Client: What stands out at this site is a proline in an exposed loop of the target, a DUF1285 domain-containing protein from bacteria. The binder is a nanobody. Here are both chains, each numbered sequentially from its first residue.
Target sequence: MTETDTKDMAPCLIFIDKEGVWHHKGVEMVRRDFIRLFYQNMELDPDGCYVINWGGKPCYVEVEDTAFVVRNVHYVEDSKGEEDRFVLSLSDDTNEDLMPETLYVGDNNVMYCSVKNAVFPARFNRTAYYELVKHIEEKNDSYYLPVSGRDYEIKGISE
Starting nanobody: DVQLVESGGGSVQAGGSLRLSCAASGKTISDLVLGWFRQAPGKEREGVAAGSSIGDRRYYADSVKGRFTVSLDNAENTVYLQMNSLKPEDTALYYCAASTIYGAALFRPESYDYWGQGTQVTVSS

The predicted pose of the binder on its target:
């Protein structure tokens, strides 16, 4: 994030911690309807700044790691057994399919993916991580997620 | 590893067009996040355009929106920057950059591990 972007935009006075918990002026926000509305109006600019845009009056959000957090993972096969997928439960109270090609492990040894059509990074919490790891396979010191008839390499594990 | 080679730079009069190419080797561009950066004399390097095959996302700096277009050619393993309606202010050394990790800050140079050598674009009045 550049100094220019930060100086030109008012703060929302919102902080999202690494677990996806929202705070306003240091107090935890508990109104899920407001949180969902704010997520729906959230943008991530190419400089890495998180912005909530209300009526053309944007404000920036402080985010500890990622604004979206994967809270749970469910493995799903169709009734014919021909197609499988992982369904993510996200911190904005929505579900969507994992894009396995976006999986990686960061420098902090935390797993991430991209959500909302690859617009936002999402940190896996402990529960979601443990569910996904049940399906991860090791081959020749590399790790893969087998799904949809393909083995997807999980990048960054060797750090 | 990934190697990037830019081409297509040159001199053009204001209002003209150029198409930059970035040929990648070592990995397919479908597995990469690609960015175009530029640096004019006396200025900081800035993100110009970025995209990937995943999510079909394209991002452009405000100064180039509507004039520049990023496209990917998987068959040639090449990413293009089509630059139309060029202005003298577009004069810069243009760089192609790549990352294997889908991250958020696409216009921050720190998000990219692989860089081309750059190709000069000069736009005269």
How do they meet?

Consultant: The proline is the target's P46. In the starting model, the binder's L106 and F107, both in CDR3, hydrogen-bond to it backbone to backbone, while F107 and Y59 of CDR2 lay aromatic rings against it. Around that center, the binder's I54 sits on the target's E101 and T102, I101 on Y104, and A104 on L44 and P121. These nanobodies exist only as models: none has been made or assayed, and every structure and binding effect here is a computed prediction.

Client: Take R57→K in CDR2. The binder's R57 rests on the target's V119. In which direction is the replacement predicted to shift affinity?

Consultant: Upward; predicted affinity plainly rises, so K57 joins the working design. K57 still rests on V119. Nearby, the binder's D56 gains a hydrogen bond to the target's N117, while G55 loses its backbone bond to that residue and R108 leaves D47. With gains and losses mixed, the contacts don't clearly explain the result.

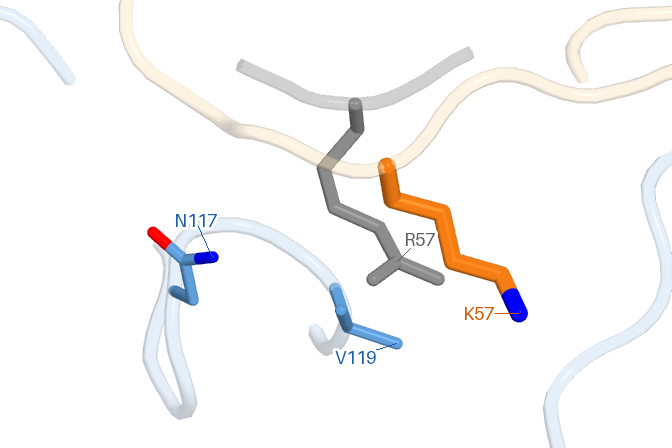
R57→K beside the target's N117 and V119, with the old side chain in gray, the new one in orange and the target in blue. Each close-up shows one of several predicted models, with close polar atoms joined by dashes; the text goes by what most predictions agree on, which may be fewer bonds.

Client: Next is L106→R in CDR3. L106 bonds through its backbone to the target's P46. Is this variant predicted to be a stronger binder than the working design, or a weaker one?

Consultant: A weaker one, by a large predicted margin, so L106 stays. The model finds no placement it trusts for R106. Any residue has a backbone to offer P46, so the likelier problem is the side chain: arginine is long and charged where leucine is greasy.

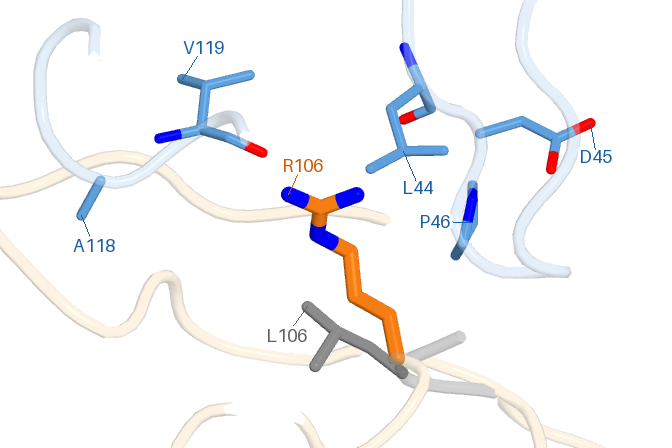
L106→R laid onto the earlier design's pose, near the target's L44, D45, P46, A118 and V119.

Client: One position back, A105 sits against the target's D47. Is A105→D likely to make the binder stickier?

Consultant: No, it is predicted to be far less sticky, and A105 is kept. The modelled position of D105 can't be relied on. Still, the replacement sets a negative charge near the target's own negative D47, and repulsion is a reasonable inference.

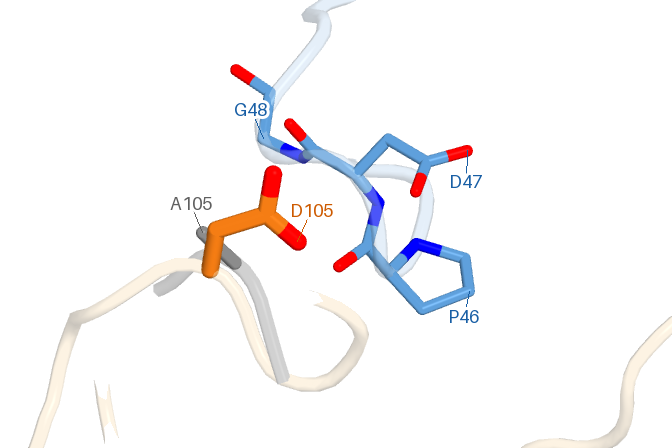
A105→D laid onto the earlier design's pose, with the target's P46, D47 and G48.

Client: I101, also in CDR3, packs against the target's Y104. Is predicted binding lost with I101→W?

Consultant: Yes, it declines sharply, and I101 remains. W101 has no dependable pose. Tryptophan is much bulkier than isoleucine, so it may simply not fit in the same space.

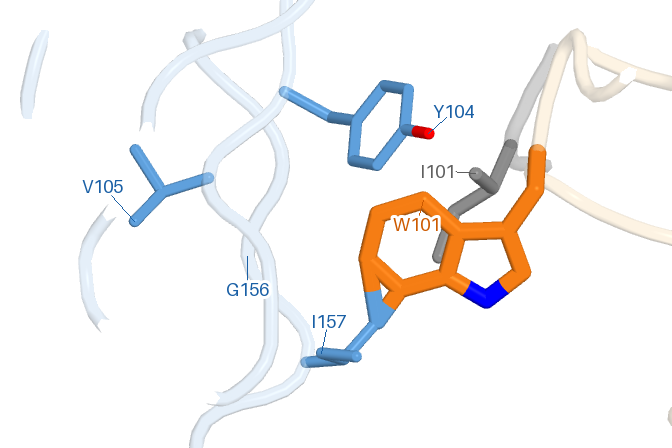
I101→W near the target's Y104, V105, G156 and I157.

Client: In CDR2, Y59 lies against P46 of the target. Which way does Y59→L move predicted affinity?

Consultant: Downward, and far; Y59 is retained. The model can't place L59 with confidence. Leucine is greasy but has no aromatic ring, and rings tend to pair well with proline, which probably accounts for some of the loss.

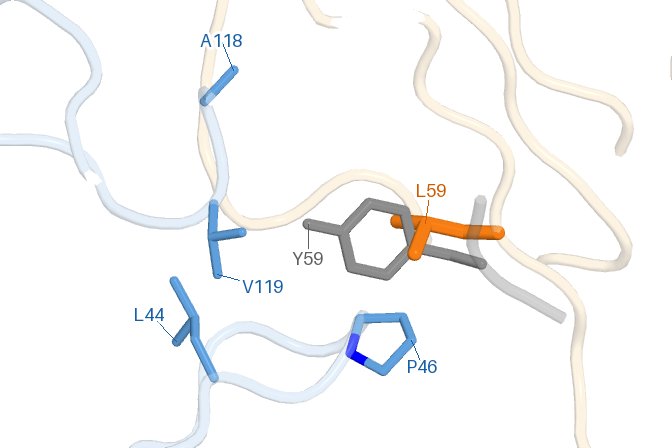
Y59→L with the target's L44, P46, A118 and V119.

Client: D56 now hydrogen-bonds to the target's N117. Would D56→A be the stronger predicted binder, or the weaker?

Consultant: The weaker, by a wide predicted margin, so D56 stays put. A56 comes without a convincing pose. Alanine's side chain can't form a hydrogen bond, so losing the link to N117 is the likely cost.

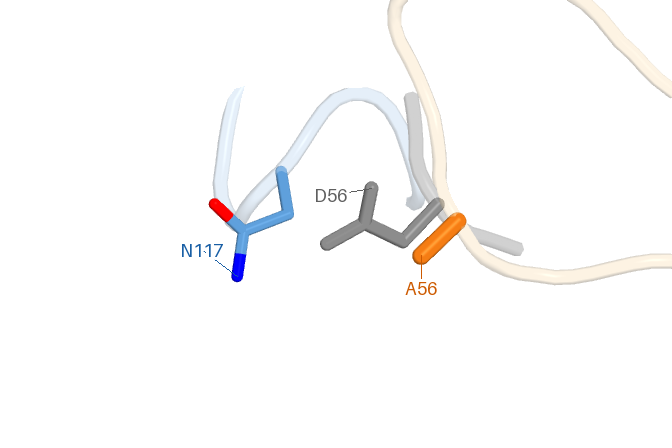
D56→A beside the target's N117.

Client: Back to A105, which still touches the target's D47. Is A105→K likely to make the binder stickier?

Consultant: Yes, stickier by prediction, and K105 enters the working design alongside K57. The lysine makes only light contact with the target's P46, D47 and G48, while the neighboring A104 now packs on P121. A positive charge near D47 plausibly helps, the reverse of the aspartate case.

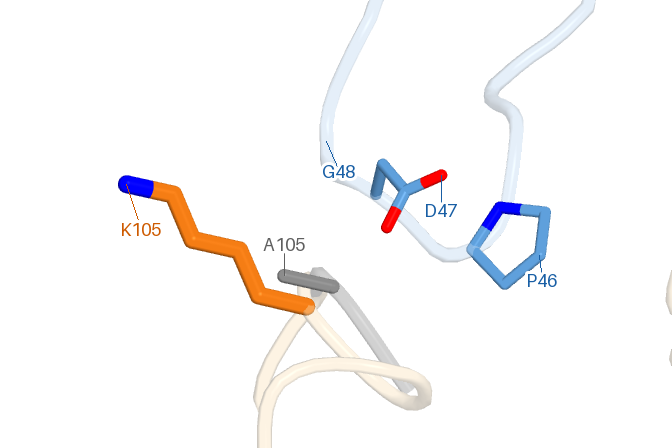
A105→K with the target's P46, D47 and G48.

Client: Now three CDR3 replacements together: Y102→M/A104→H/P109→M. Y102 packs on the target's T102, A104 on P121, and P109 has no lasting contact. Is predicted binding lost?

Consultant: No, it's gained, and all three are carried forward. M102 keeps the contact with T102, and M109 still touches nothing steadily. H104 changes most: it packs on the target's L44, S114, F120 and P121, and its side chain hydrogen-bonds to S114 and to the backbone of A118. Those polar links probably help, but this variant can't divide the credit among the three.

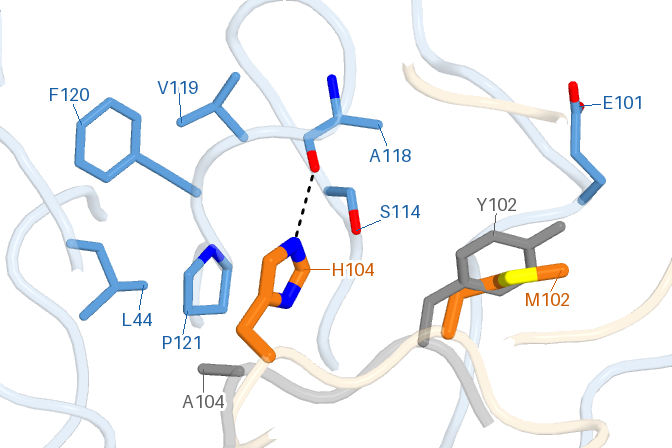
A104→H and Y102→M with the target's L44, E101, S114, A118, V119, F120 and P121.

Client: Another trio: D56→E/I101→P/H104→Y. D56 now only grazes the target's N117, I101 packs on Y104 and K155, and H104 has the contacts you just described. Which way does predicted affinity go?

Consultant: Steeply downward, and none of the three is adopted. The model gives no reliable pose for any of the new residues. Since they change together, the blame can't be assigned.

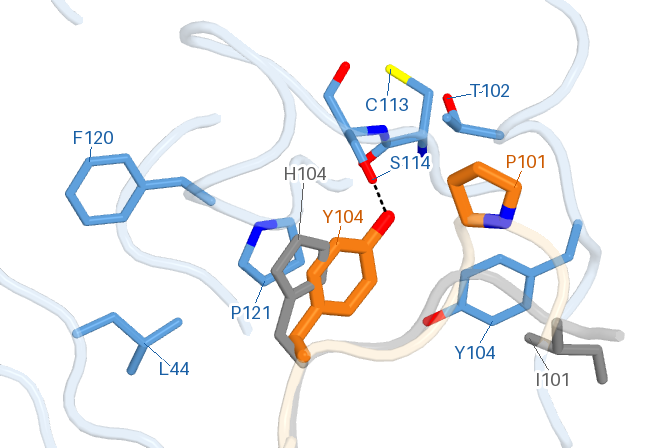
H104→Y and I101→P near the target's L44, T102, Y104, C113, S114, F120 and P121.

Client: Y59→L deserves another look, since the working design has changed around it. Y59 still packs on the target's P46. Stronger or weaker?

Consultant: Weaker again, and again by a large predicted margin; Y59 stays. L59 has no trustworthy position here either. The same result in two backgrounds strengthens the inference that this spot wants more than greasiness, most likely the ring.

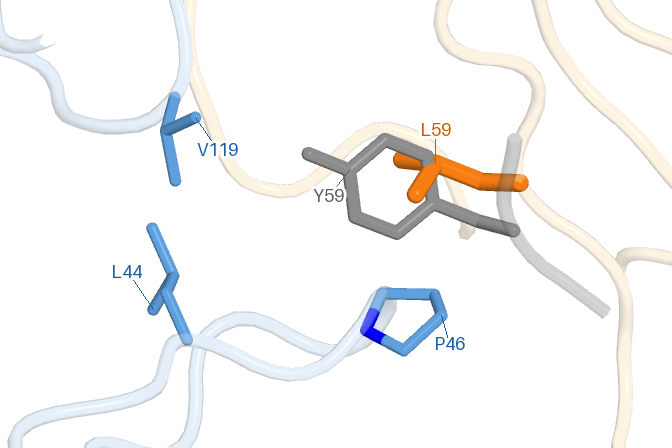
Y59→L in the updated working design, with the target's L44, P46 and V119.

Client: What about M102→Y/H104→A/K105→A? M102 packs on the target's T102, H104 holds its packing and both hydrogen bonds, and K105 brushes P46 and G48. Is the binder likely to be stickier?

Consultant: No, far less sticky by prediction, so M102, H104 and K105 remain. Y102 still packs on T102, and A105 lightly meets P46, D47 and G48, but A104 has no steady contact. The vanished histidine contacts are the clearest change, though three replacements at once prove no single cause.

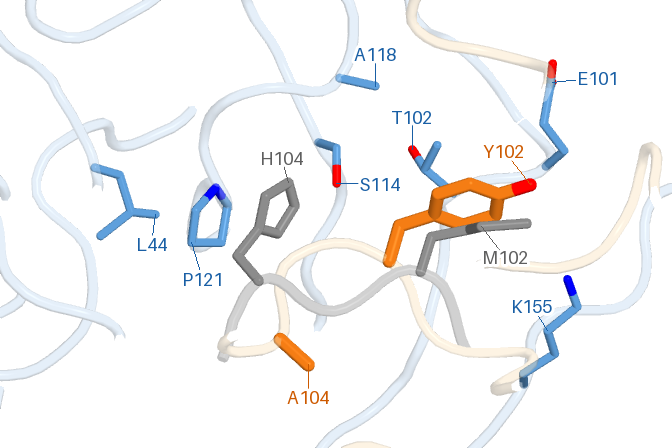
H104→A and M102→Y with the target's L44, E101, T102, S114, A118, P121 and K155.

Client: And D56→H/K105→H/L106→Y? D56 grazes the target's N117, K105 brushes P46 and G48, and L106 keeps its backbone bond to P46. Is predicted binding lost?

Consultant: Yes, heavily, and the working design is unchanged. None of the three new side chains can be placed with confidence, and the contacts don't show which one does the damage.

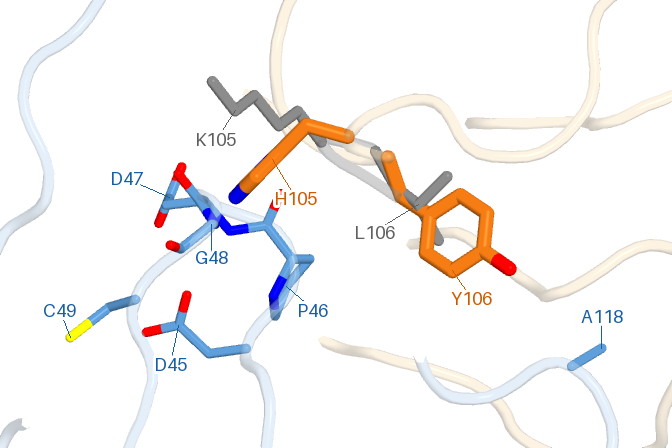
L106→Y and K105→H laid onto the earlier design's pose, near the target's D45, P46, D47, G48, C49 and A118.

Client: Let's isolate H104→Y. H104 packs on the target's L44, S114, F120 and P121, and bonds to S114 and the backbone of A118. Which direction?

Consultant: Downward, by a large predicted step; H104 is kept. Y104 of the binder still packs on L44, F120 and P121, adds V119 and keeps a hydrogen bond to S114. What disappears is the bond to A118's backbone, a likely part of the cost, along with the packing on S114.

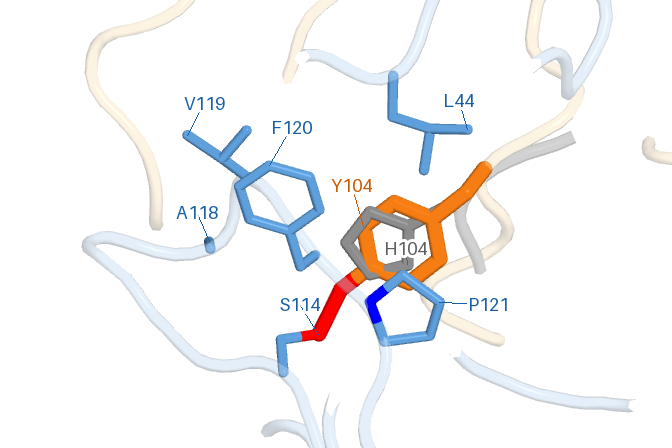
H104→Y with the target's L44, S114, A118, V119, F120 and P121.

Client: F107 bonds through its backbone to the target's P46 and packs on it. Is F107→W the stronger predicted binder, or the weaker?

Consultant: The weaker, plainly though not drastically, so F107 stays. W107 keeps both contacts with P46. The change shows up next door, where H104 loses its packing on S114 and its hydrogen bond there. Perhaps the larger ring disturbs its surroundings.

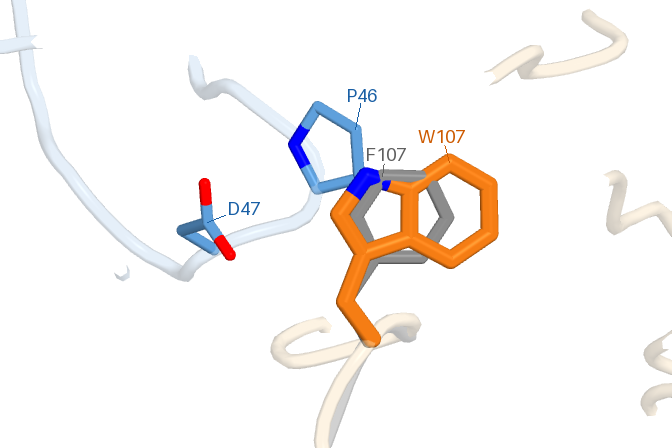
F107→W with the target's P46 and D47.

Client: In CDR2, I54 packs on the target's E101 and T102. Is I54→T likely to make the binder stickier?

Consultant: No, much less sticky by prediction, and I54 remains. T54 still reaches E101 but loses T102. Threonine is smaller and more polar, so weaker greasy packing is the probable reason.

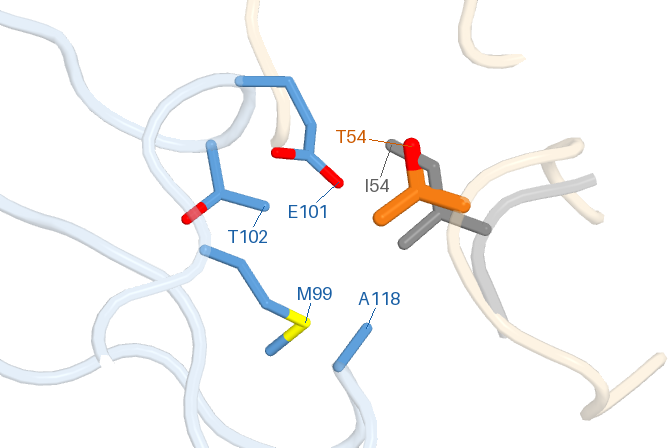
I54→T with the target's M99, E101, T102 and A118.

Client: Consider T100→S/F107→I/E110→Y. T100 barely meets the target's K155, F107 has its double hold on P46, and E110 has no steady contact. Is predicted binding lost?

Consultant: Yes, by a large margin, and none is taken up. No new residue gets a believable pose. Swapping F107's ring for isoleucine could hurt at P46, but the variant doesn't separate it from the other two.

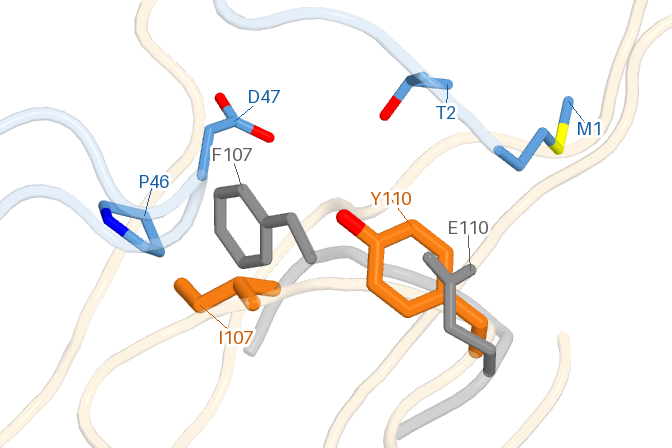
E110→Y and F107→I laid onto the earlier design's pose, with the target's M1, T2, P46 and D47.

Client: Which design comes out on top, then?

Consultant: The working design as it now stands, with K57, M102, H104, K105 and M109. It is predicted to bind far better than the starting nanobody.
Best design: DVQLVESGGGSVQAGGSLRLSCAASGKTISDLVLGWFRQAPGKEREGVAAGSSIGDKRYYADSVKGRFTVSLDNAENTVYLQMNSLKPEDTALYYCAASTIMGHKLFRMESYDYWGQGTQVTVSS

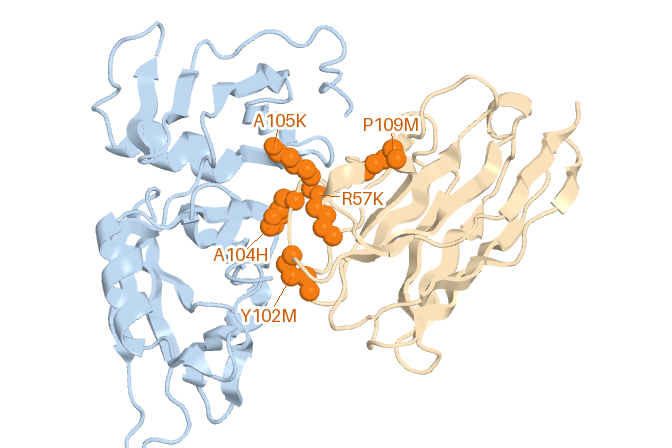
The whole final complex, with the target in pale blue, the binder in pale orange and the side chains that differ from the start as orange spheres.

Client: So what does this target want from a binder?

Consultant: The predictions favor building around the target's P46: an aromatic ring at 59, where leucine fails twice, and phenylalanine at 107, where tryptophan is worse. Position 106 favors leucine over arginine. Histidine suits 104, where it reaches S114 and A118's backbone; tyrosine there costs a lot. Near D47, position 105 favors lysine over alanine and disfavors a negative charge. Greasy isoleucines suit 54 and 101, the first losing out to a smaller polar residue and the second to a bulky tryptophan. Position 56 favors aspartate over alanine, most likely for its contact with N117. Lysine at 57 beats arginine for reasons the contacts leave unclear, and the separate value of methionine at 102 and 109 remains unresolved. What to avoid, on these predictions, is a charged side chain at 106, extra bulk at 101, and giving up the ring at 59.